# Fitting a nanobody to isopentenyl-diphosphate Delta-isomerase

How do you cover greasy side chains when charged groups sit right beside them? That was the problem posed by this site on bacterial isopentenyl-diphosphate Delta-isomerase, where aromatic rings lay among acids and bases.

Here is the target: MELWDIYNEERIKTGRSIVRGIEMERGDYHLIVHIAIINSKSQMLVQRRQTTKKGWPGKWDISVGGCVIKGERSKQAAQRELREELGINLCFEEKRADFTINFDGGFDDIYVIKGDYDLAELCLQESEVLAVKWIDVDEIMKMIDKDEFVPYPKSYIQLLFDTVIRPVYL

And here is the starting nanobody: QVQLVESGGGLVQPGGSLRLSCAASGFTVSDSIMIWVRQAPGKGPEWIAYIIGERPSNRDDSTKGRFTISRDNAKNTLYLQMTSLKPEDTALYYCARLSLFFHDKIYRGPGTQVTVSS

Predicted complex (target, then binder):
């Protein structure tokens, strides 16, 4: 049983919580996190979503994503999801989200991480992650065109890479 | 409250056509990711087609070129135009609202039955 804190539209906790999967009321918001891992060769670690996932089953996605559970800050959720899905232990205490996407029912904190990881040494959460690979921005764009990747706006994908390459946007 | 209500299903002969409708209330279809899904008896759900913004996409190889997703923003309604229907297209068809970023949230309707039989 996973609980979420409920936030209002200004991202202030309301003091209420909800069980994951229960319909949220209009005006109620929750937090999610996403992590994009980009290596020294300008490739992103991408994951293929399990075929059993409710959303975008079997599609390729950015490195890690998940919900912020009750009592967590977004950085704590990012640290937890990275460990759970890929087996990567990384401390997020000194990190802040690089940006936030506001969507209809919540806030998505995006963390862009520089790192070189050996895929053979990852510990994939088999219930969530079917496969992983390193691909560059051009290949991701081609996969979006072929409907093989979650169809994010191409500008969003480009921004993830630009955050690592062009830190002036801090 | 979010509601989706499908209609336009029924019995049709092989090679025939149907247009399914999905009337939405409680949210704006044009601001959402909308999808058609079918589920045949004893099978898991199959994602047929989705629409984001102005771009439709059909990623089910068995229906590509035969099924077209569209919407009417003034009526807040999603459509699935089905042509060249085959017996294997027999299923419960439903529409759903999805999120790009929050993958868990799926609002769906009760569905409309399509039966393709001689």
């Amino acid at each position: 049983m996973e609980l979420w804190d409920i936030y209002n539209e200004e991202r202030i906790k309301t003091g209420r919580s909800i069980v994951r999967g229960i319909e949220m009321e209009r005006g109620d918001y929750h937090l999610i996190v996403h992590i994009a891992i980009i290596n020294s060769k300008s490739q992103m670690l991408v994951q293929r979503r399990q075929t059993t996932k409710k959303g975008w089953p079997g599609k390729w996605d950015i490195s890690v994503g998940g919900c912020v559970i009750k009592g967590e800050r977004s950085k704590q959720a990012a640290q937890r999801e990275l460990r759970e899905e890929l087996g990567i232990n990384l401390c997020f205490e000194e990190k802040r989200a690089d940006f936030t996407i506001n969507f209809d029912g919540g806030f998505d904190d995006i963390y862009v991480i520089k790192g070189d990881y050996d895929l053979a040494e990852l510990c994939l959460q088999e219930s969530e992650v079917l496969a992983v690979k390193w691909i560059d921005v051009d290949e991701i764009m081609k996969m979006i065109d072929k409907d093989e990747f979650v169809p994010y706006p191409k500008s969003y994908i480009q921004l993830l890479f630009d955050t690592v390459i062009r830190p002036v946007y801090l | 409250q979010v509601q989706l209500v499908e209609s336009g299903g029924g019995l049709v002969q092989p090679g025939g056509s149907l247009r399914l409708s999905c009337a939405a209330s409680g949210f704006t279809v044009s601001d959402s990711i909308m999808i058609w899904v079918r589920q045949a008896p004893g099978k898991g759900p199959e994602w047929i087609a989705y629409i984001i913004g102005e771009r439709p996409s059909n990623r089910d190889d068995s229906t590509k070129g035969r099924f077209t997703i569209s919407r009417d923003n003034a009526k807040n309604t999603l459509y699935l135009q089905m042509t060249s229907l085959k017996p294997e297209d027999t299923a419960l068809y439903y529409c759903a609202r999805l999120s790009l970023f929050f993958h868990d949230k799926i609002y769906r309707g009760p569905g409309t039955q399509v039966t393709v039989s001689s």

All structures and binding effects were computed, not measured. Residues are numbered sequentially along each chain, without an antibody scheme. Each variant was made from, and compared with, the best design so far, which I'll call the template.

## 1. F101Y

F101Y was likely a wash. In the binder's CDR3, F101 lay against target I101, Y152 and Y156, and tyrosine kept all three partners. The patch apparently tolerated a hydroxyl without rewarding it, so phenylalanine stayed.

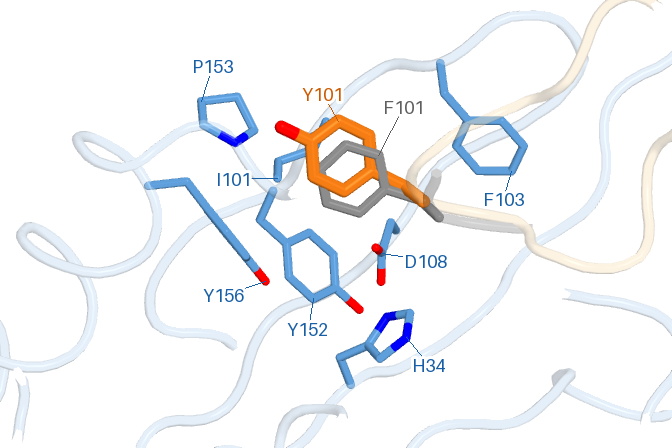
F101Y is shown with the old side chain gray, the new one orange, and target residues including I101, Y152 and Y156 blue. These views use one predicted model apiece and draw its polar contacts as dashes; the text follows the consensus of the predictions, so the two can differ.

## 2. F101D

F101D was predicted to make the nanobody bind worse. Where the ring had met three hydrophobic partners, the aspartate variant could not be placed reliably. Burying a charge there would plausibly be costly, and the template was kept.

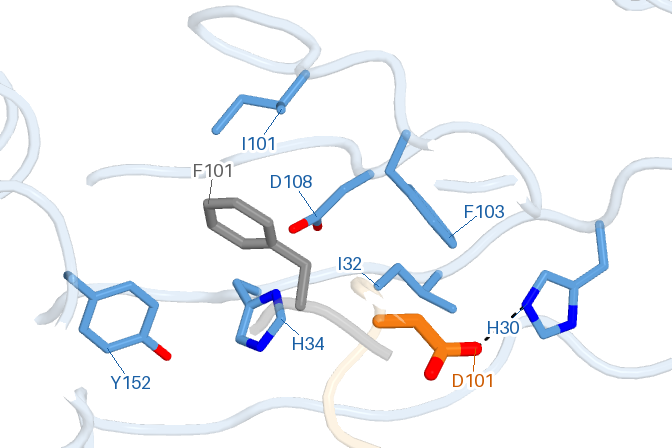
F101D is shown with target I101, F103, D108 and Y152.

## 3. F101N

When F101N was modeled, the complex was destabilized, again with no dependable pose. Asparagine is neutral, so charge alone could not explain both results. I would infer that small polar groups could not replace the ring's nonpolar surface. F101 remained.

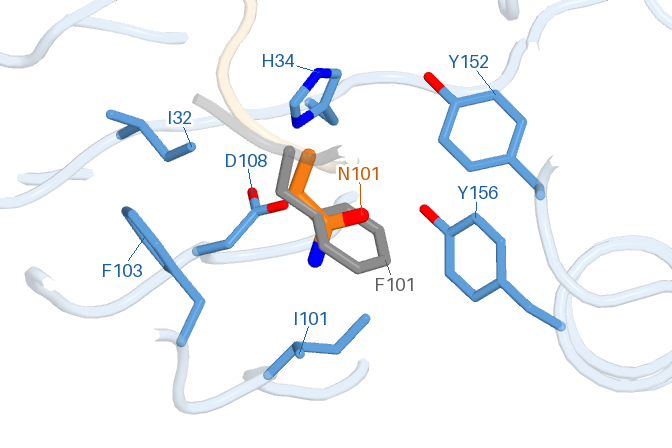
F101N appears beside target I101, Y152 and Y156.

## 4. S99K

S99K likely made no difference. In CDR3, serine's backbone hydrogen bond to target W56 gave way to lysine resting against target D104, without a salt bridge, while binder H103 lost its packing with target G55. These changes may have canceled, and serine stayed.

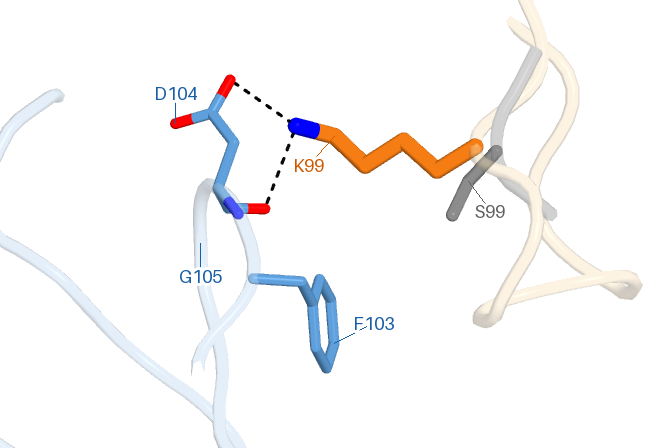
S99K is drawn with target F103, D104 and G105.

## 5. R59H

R59H was predicted to make the nanobody bind better. The CDR2 arginine had held its positive charge near target K59. Histidine instead lay against that lysine and hydrogen-bonded both to it and to the backbone of target P57. Binder R55 also gained a salt bridge to target D147.

A smaller, mostly neutral side chain probably relieved repulsion while adding polar contacts. R59H entered the template.

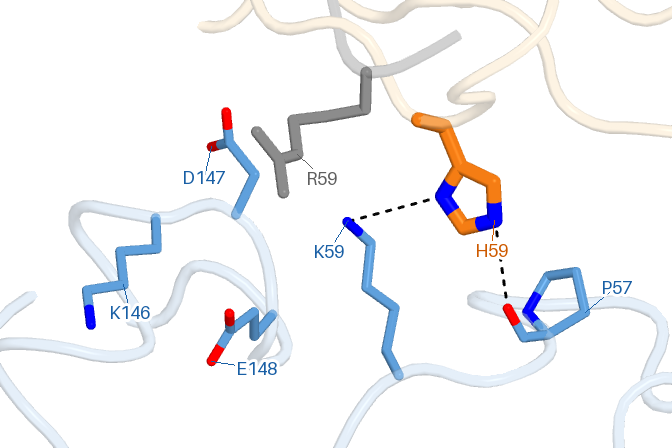
R59H is shown with target P57, K59 and D147.

## 6. R55Q

With R55Q, the modeled complex was about as stable as before. The CDR2 arginine had paired with target D147 and hydrogen-bonded to the backbone of target D145. Glutamine held no lasting contact, and binder S57 lost its hydrogen bond to D147. Those losses did not explain the even result, though water may compete well for such groups. The template kept R55.

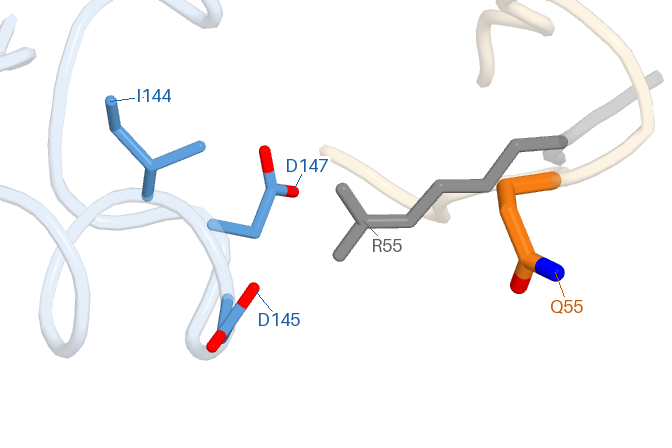
R55Q appears with target I144, D145 and D147.

## 7. F101M

F101M was likely an even trade. Methionine reached the same target residues as phenylalanine: I101, Y152 and Y156. Set beside tyrosine, aspartate and asparagine, it suggested that this position needed hydrophobic bulk, with or without a ring. F101 was retained.

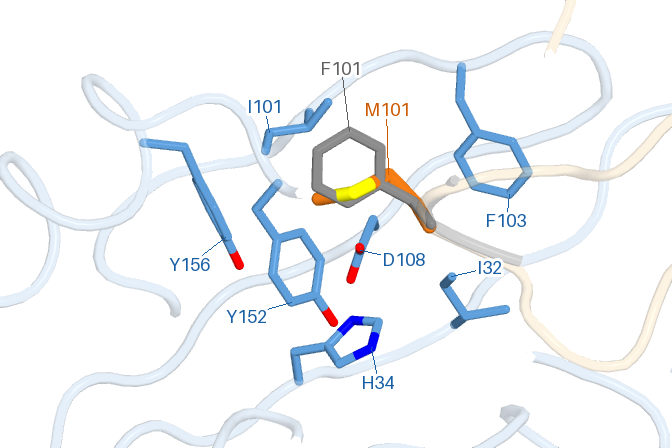
F101M is drawn among target I101, Y152 and Y156.

## 8. F102W

F102W left predicted binding about the same. This CDR3 phenylalanine nestled against target W4, H30, I32 and F103, and tryptophan kept those neighbors while adding M24. There seemed to be room for a larger ring but little benefit, so the template stood.

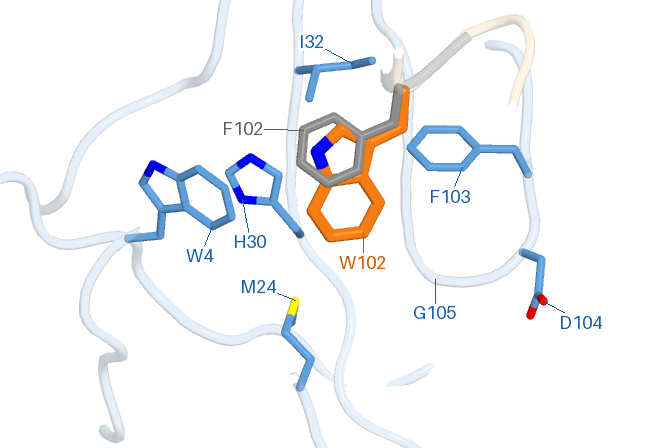
F102W is shown with target W4, M24, H30, I32 and F103.

## 9. S99G

When S99G was modeled, the complex was destabilized. In this template, serine only grazed target W56 and F103, and glycine made no persistent contact. So small a loss hardly explained the result. Since lysine had been tolerated, glycine's flexibility may have loosened CDR3. Serine was kept.

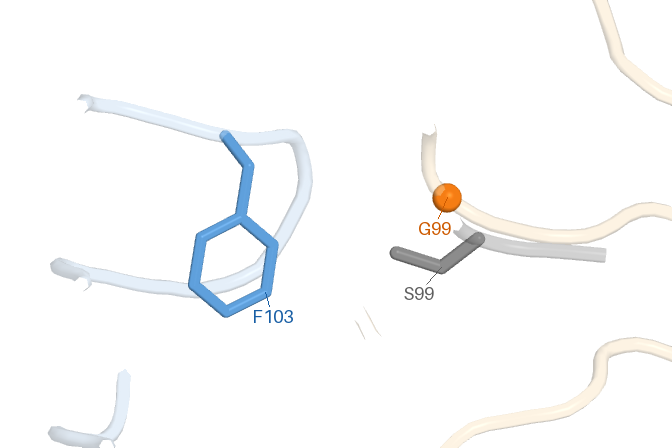
S99G appears beside target F103.

## 10. R97N

R97N was likely a major setback. Arginine, at the base of CDR3, had formed a salt bridge with target D104, whereas the asparagine variant yielded no trustworthy arrangement. The shorter, neutral side chain may have cost charge attraction, support for the loop, or both. R97 stayed.

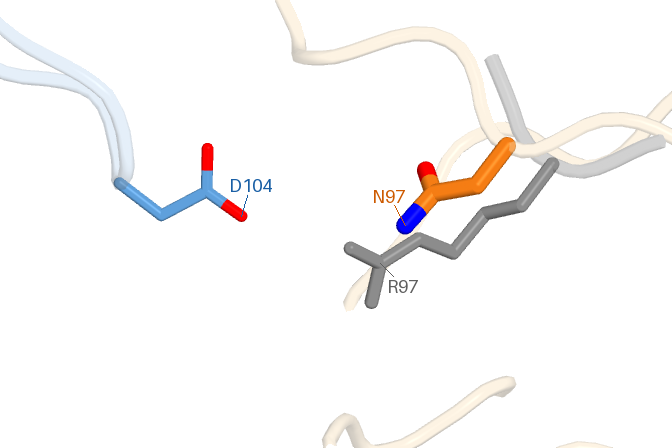
R97N is drawn with target D104.

## 11. H103K

H103K was predicted to strengthen binding. The CDR3 histidine had lain against target R49, G55 and W56, with hydrogen bonds to D61 and Y152. Lysine formed a salt bridge with target D61, hydrogen-bonded to H34 and Y152, and ran alongside R49, W56 and V150. Binder L100 also gained contact with target W56.

Notice that this put a positive charge near target R49. Pairing with D61 apparently outweighed that repulsion, and H103K joined R59H in the template.

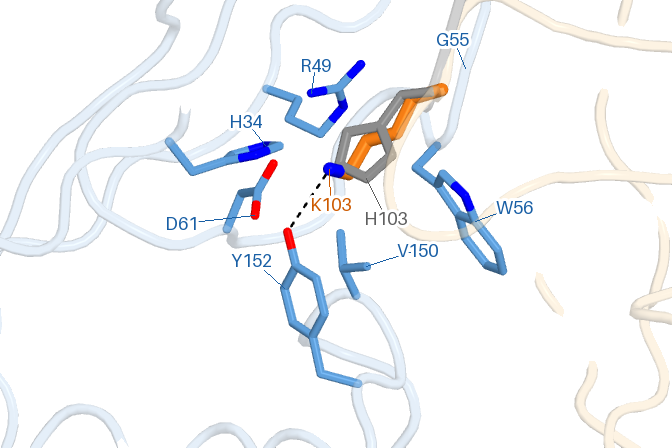
H103K is shown among target H34, R49, W56, D61 and Y152.

## 12. L98V

When L98V was modeled, the complex was stabilized. Both side chains touched target W56 from CDR3, so the contact changes lay elsewhere. Binder H59 gained packing against target W56 and P57, while binder R97 lost its salt bridge to target D104 and binder K103 lost its hydrogen bond to target H34.

The smaller, beta-branched valine may have let the binder settle differently around W56. The result also hinted that R97 mattered for more than its salt bridge. L98V was carried forward.

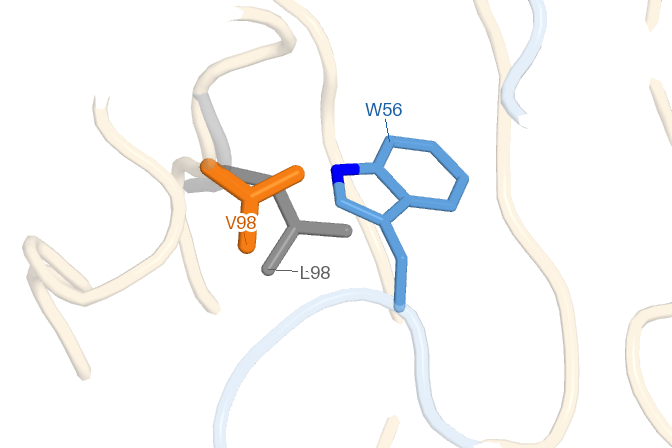
L98V appears next to target W56.

## 13. I33W

I33W was likely a large step backward. The CDR1 isoleucine had rested on target W56, but tryptophan found no stable partner. Binder H59 lost contact with W56 and its hydrogen bond to the target P57 backbone, and binder S57 no longer packed against target D147. The bulky ring probably disturbed a close fit, so I33 remained.

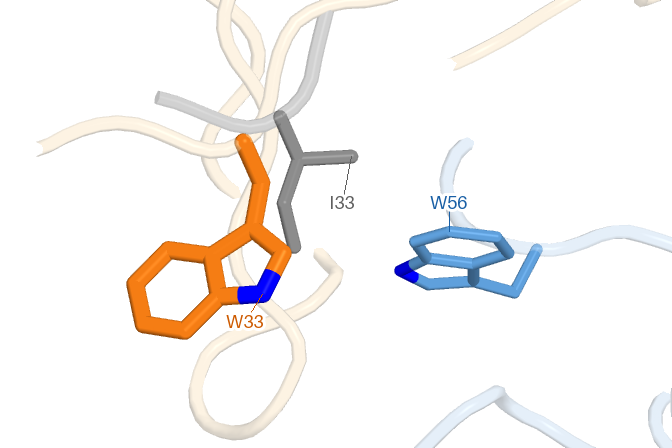
I33W is drawn with target W56.

## 14. R55K

R55K was expected to make the nanobody bind no differently. Lysine merely brushed target D145 and D147, where arginine had made a hydrogen bond and a salt bridge. Binder S57 and H59 also lost packing against target D147 and W56, respectively. As with glutamine, arginine's contacts appeared dispensable, and the template was unchanged.

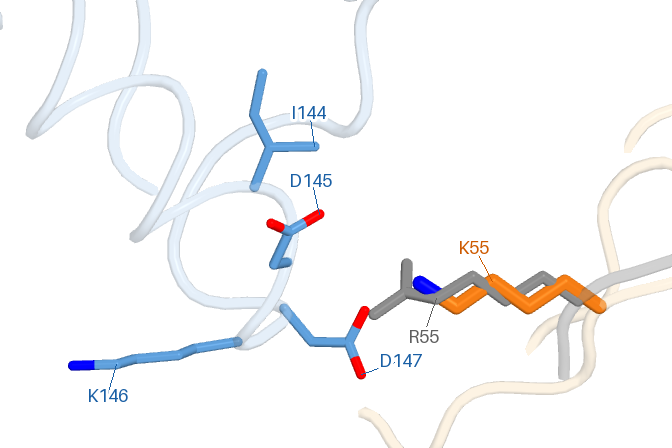
R55K is shown near target D145 and D147.

## 15. I33M

I33M destabilized the modeled complex. Methionine still touched target W56, but binder H59 lost its packing against target W56 and P57. Binder R97 regained its salt bridge to target D104 and binder F102 reached target C67, evidently without compensating. Together with tryptophan, this suggested a preference for isoleucine's compact, branched shape, and I33 stayed.

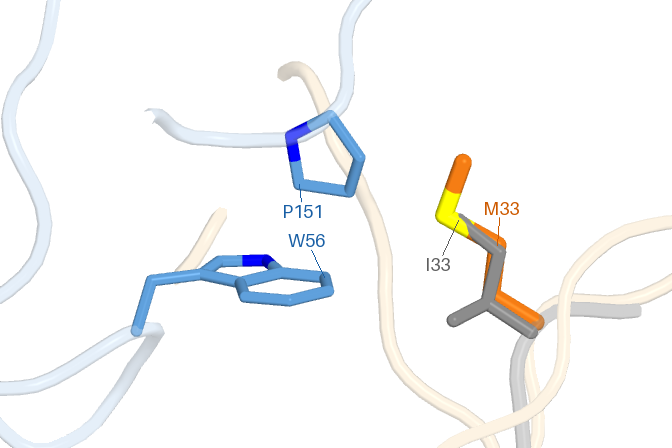
I33M appears with target W56 and P151.

## The resulting design

The best design carried R59H/L98V/H103K. It was predicted to bind far better than the start, with a confidently modeled interface.

Here is its sequence: QVQLVESGGGLVQPGGSLRLSCAASGFTVSDSIMIWVRQAPGKGPEWIAYIIGERPSNHDDSTKGRFTISRDNAKNTLYLQMTSLKPEDTALYYCARVSLFFKDKIYRGPGTQVTVSS

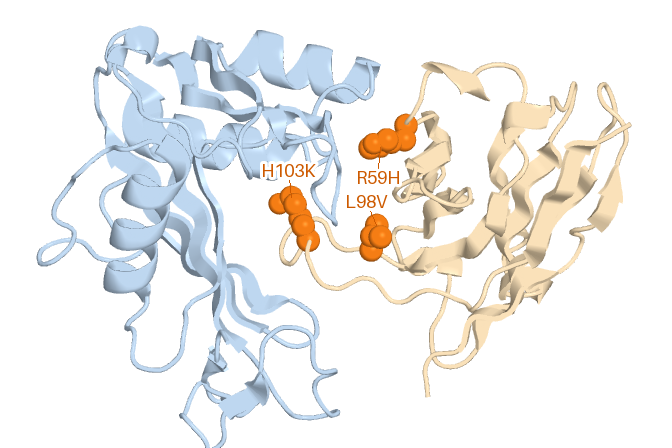
The whole final complex is shown with the target pale blue, the binder pale orange, and the side chains changed by R59H/L98V/H103K as orange spheres.

## What this target wanted

The predictions favored a close fit around target W56, supplied by binder I33, W47, Y50, H59, V98, L100 and K103. Compact, branched side chains did best at binder positions 33 and 98. Position 101 called for hydrophobic bulk, and 102 accepted either aromatic ring tried.

For the polar contacts, they favored histidine at binder position 59, beside target K59, and lysine at 103, within reach of target D61. Arginine was worth keeping at 97, whereas 55 was forgiving. They argued against small polar residues at 101, glycine at 99, longer or bulkier side chains at 33, and a positive charge facing another with no acid to offset it.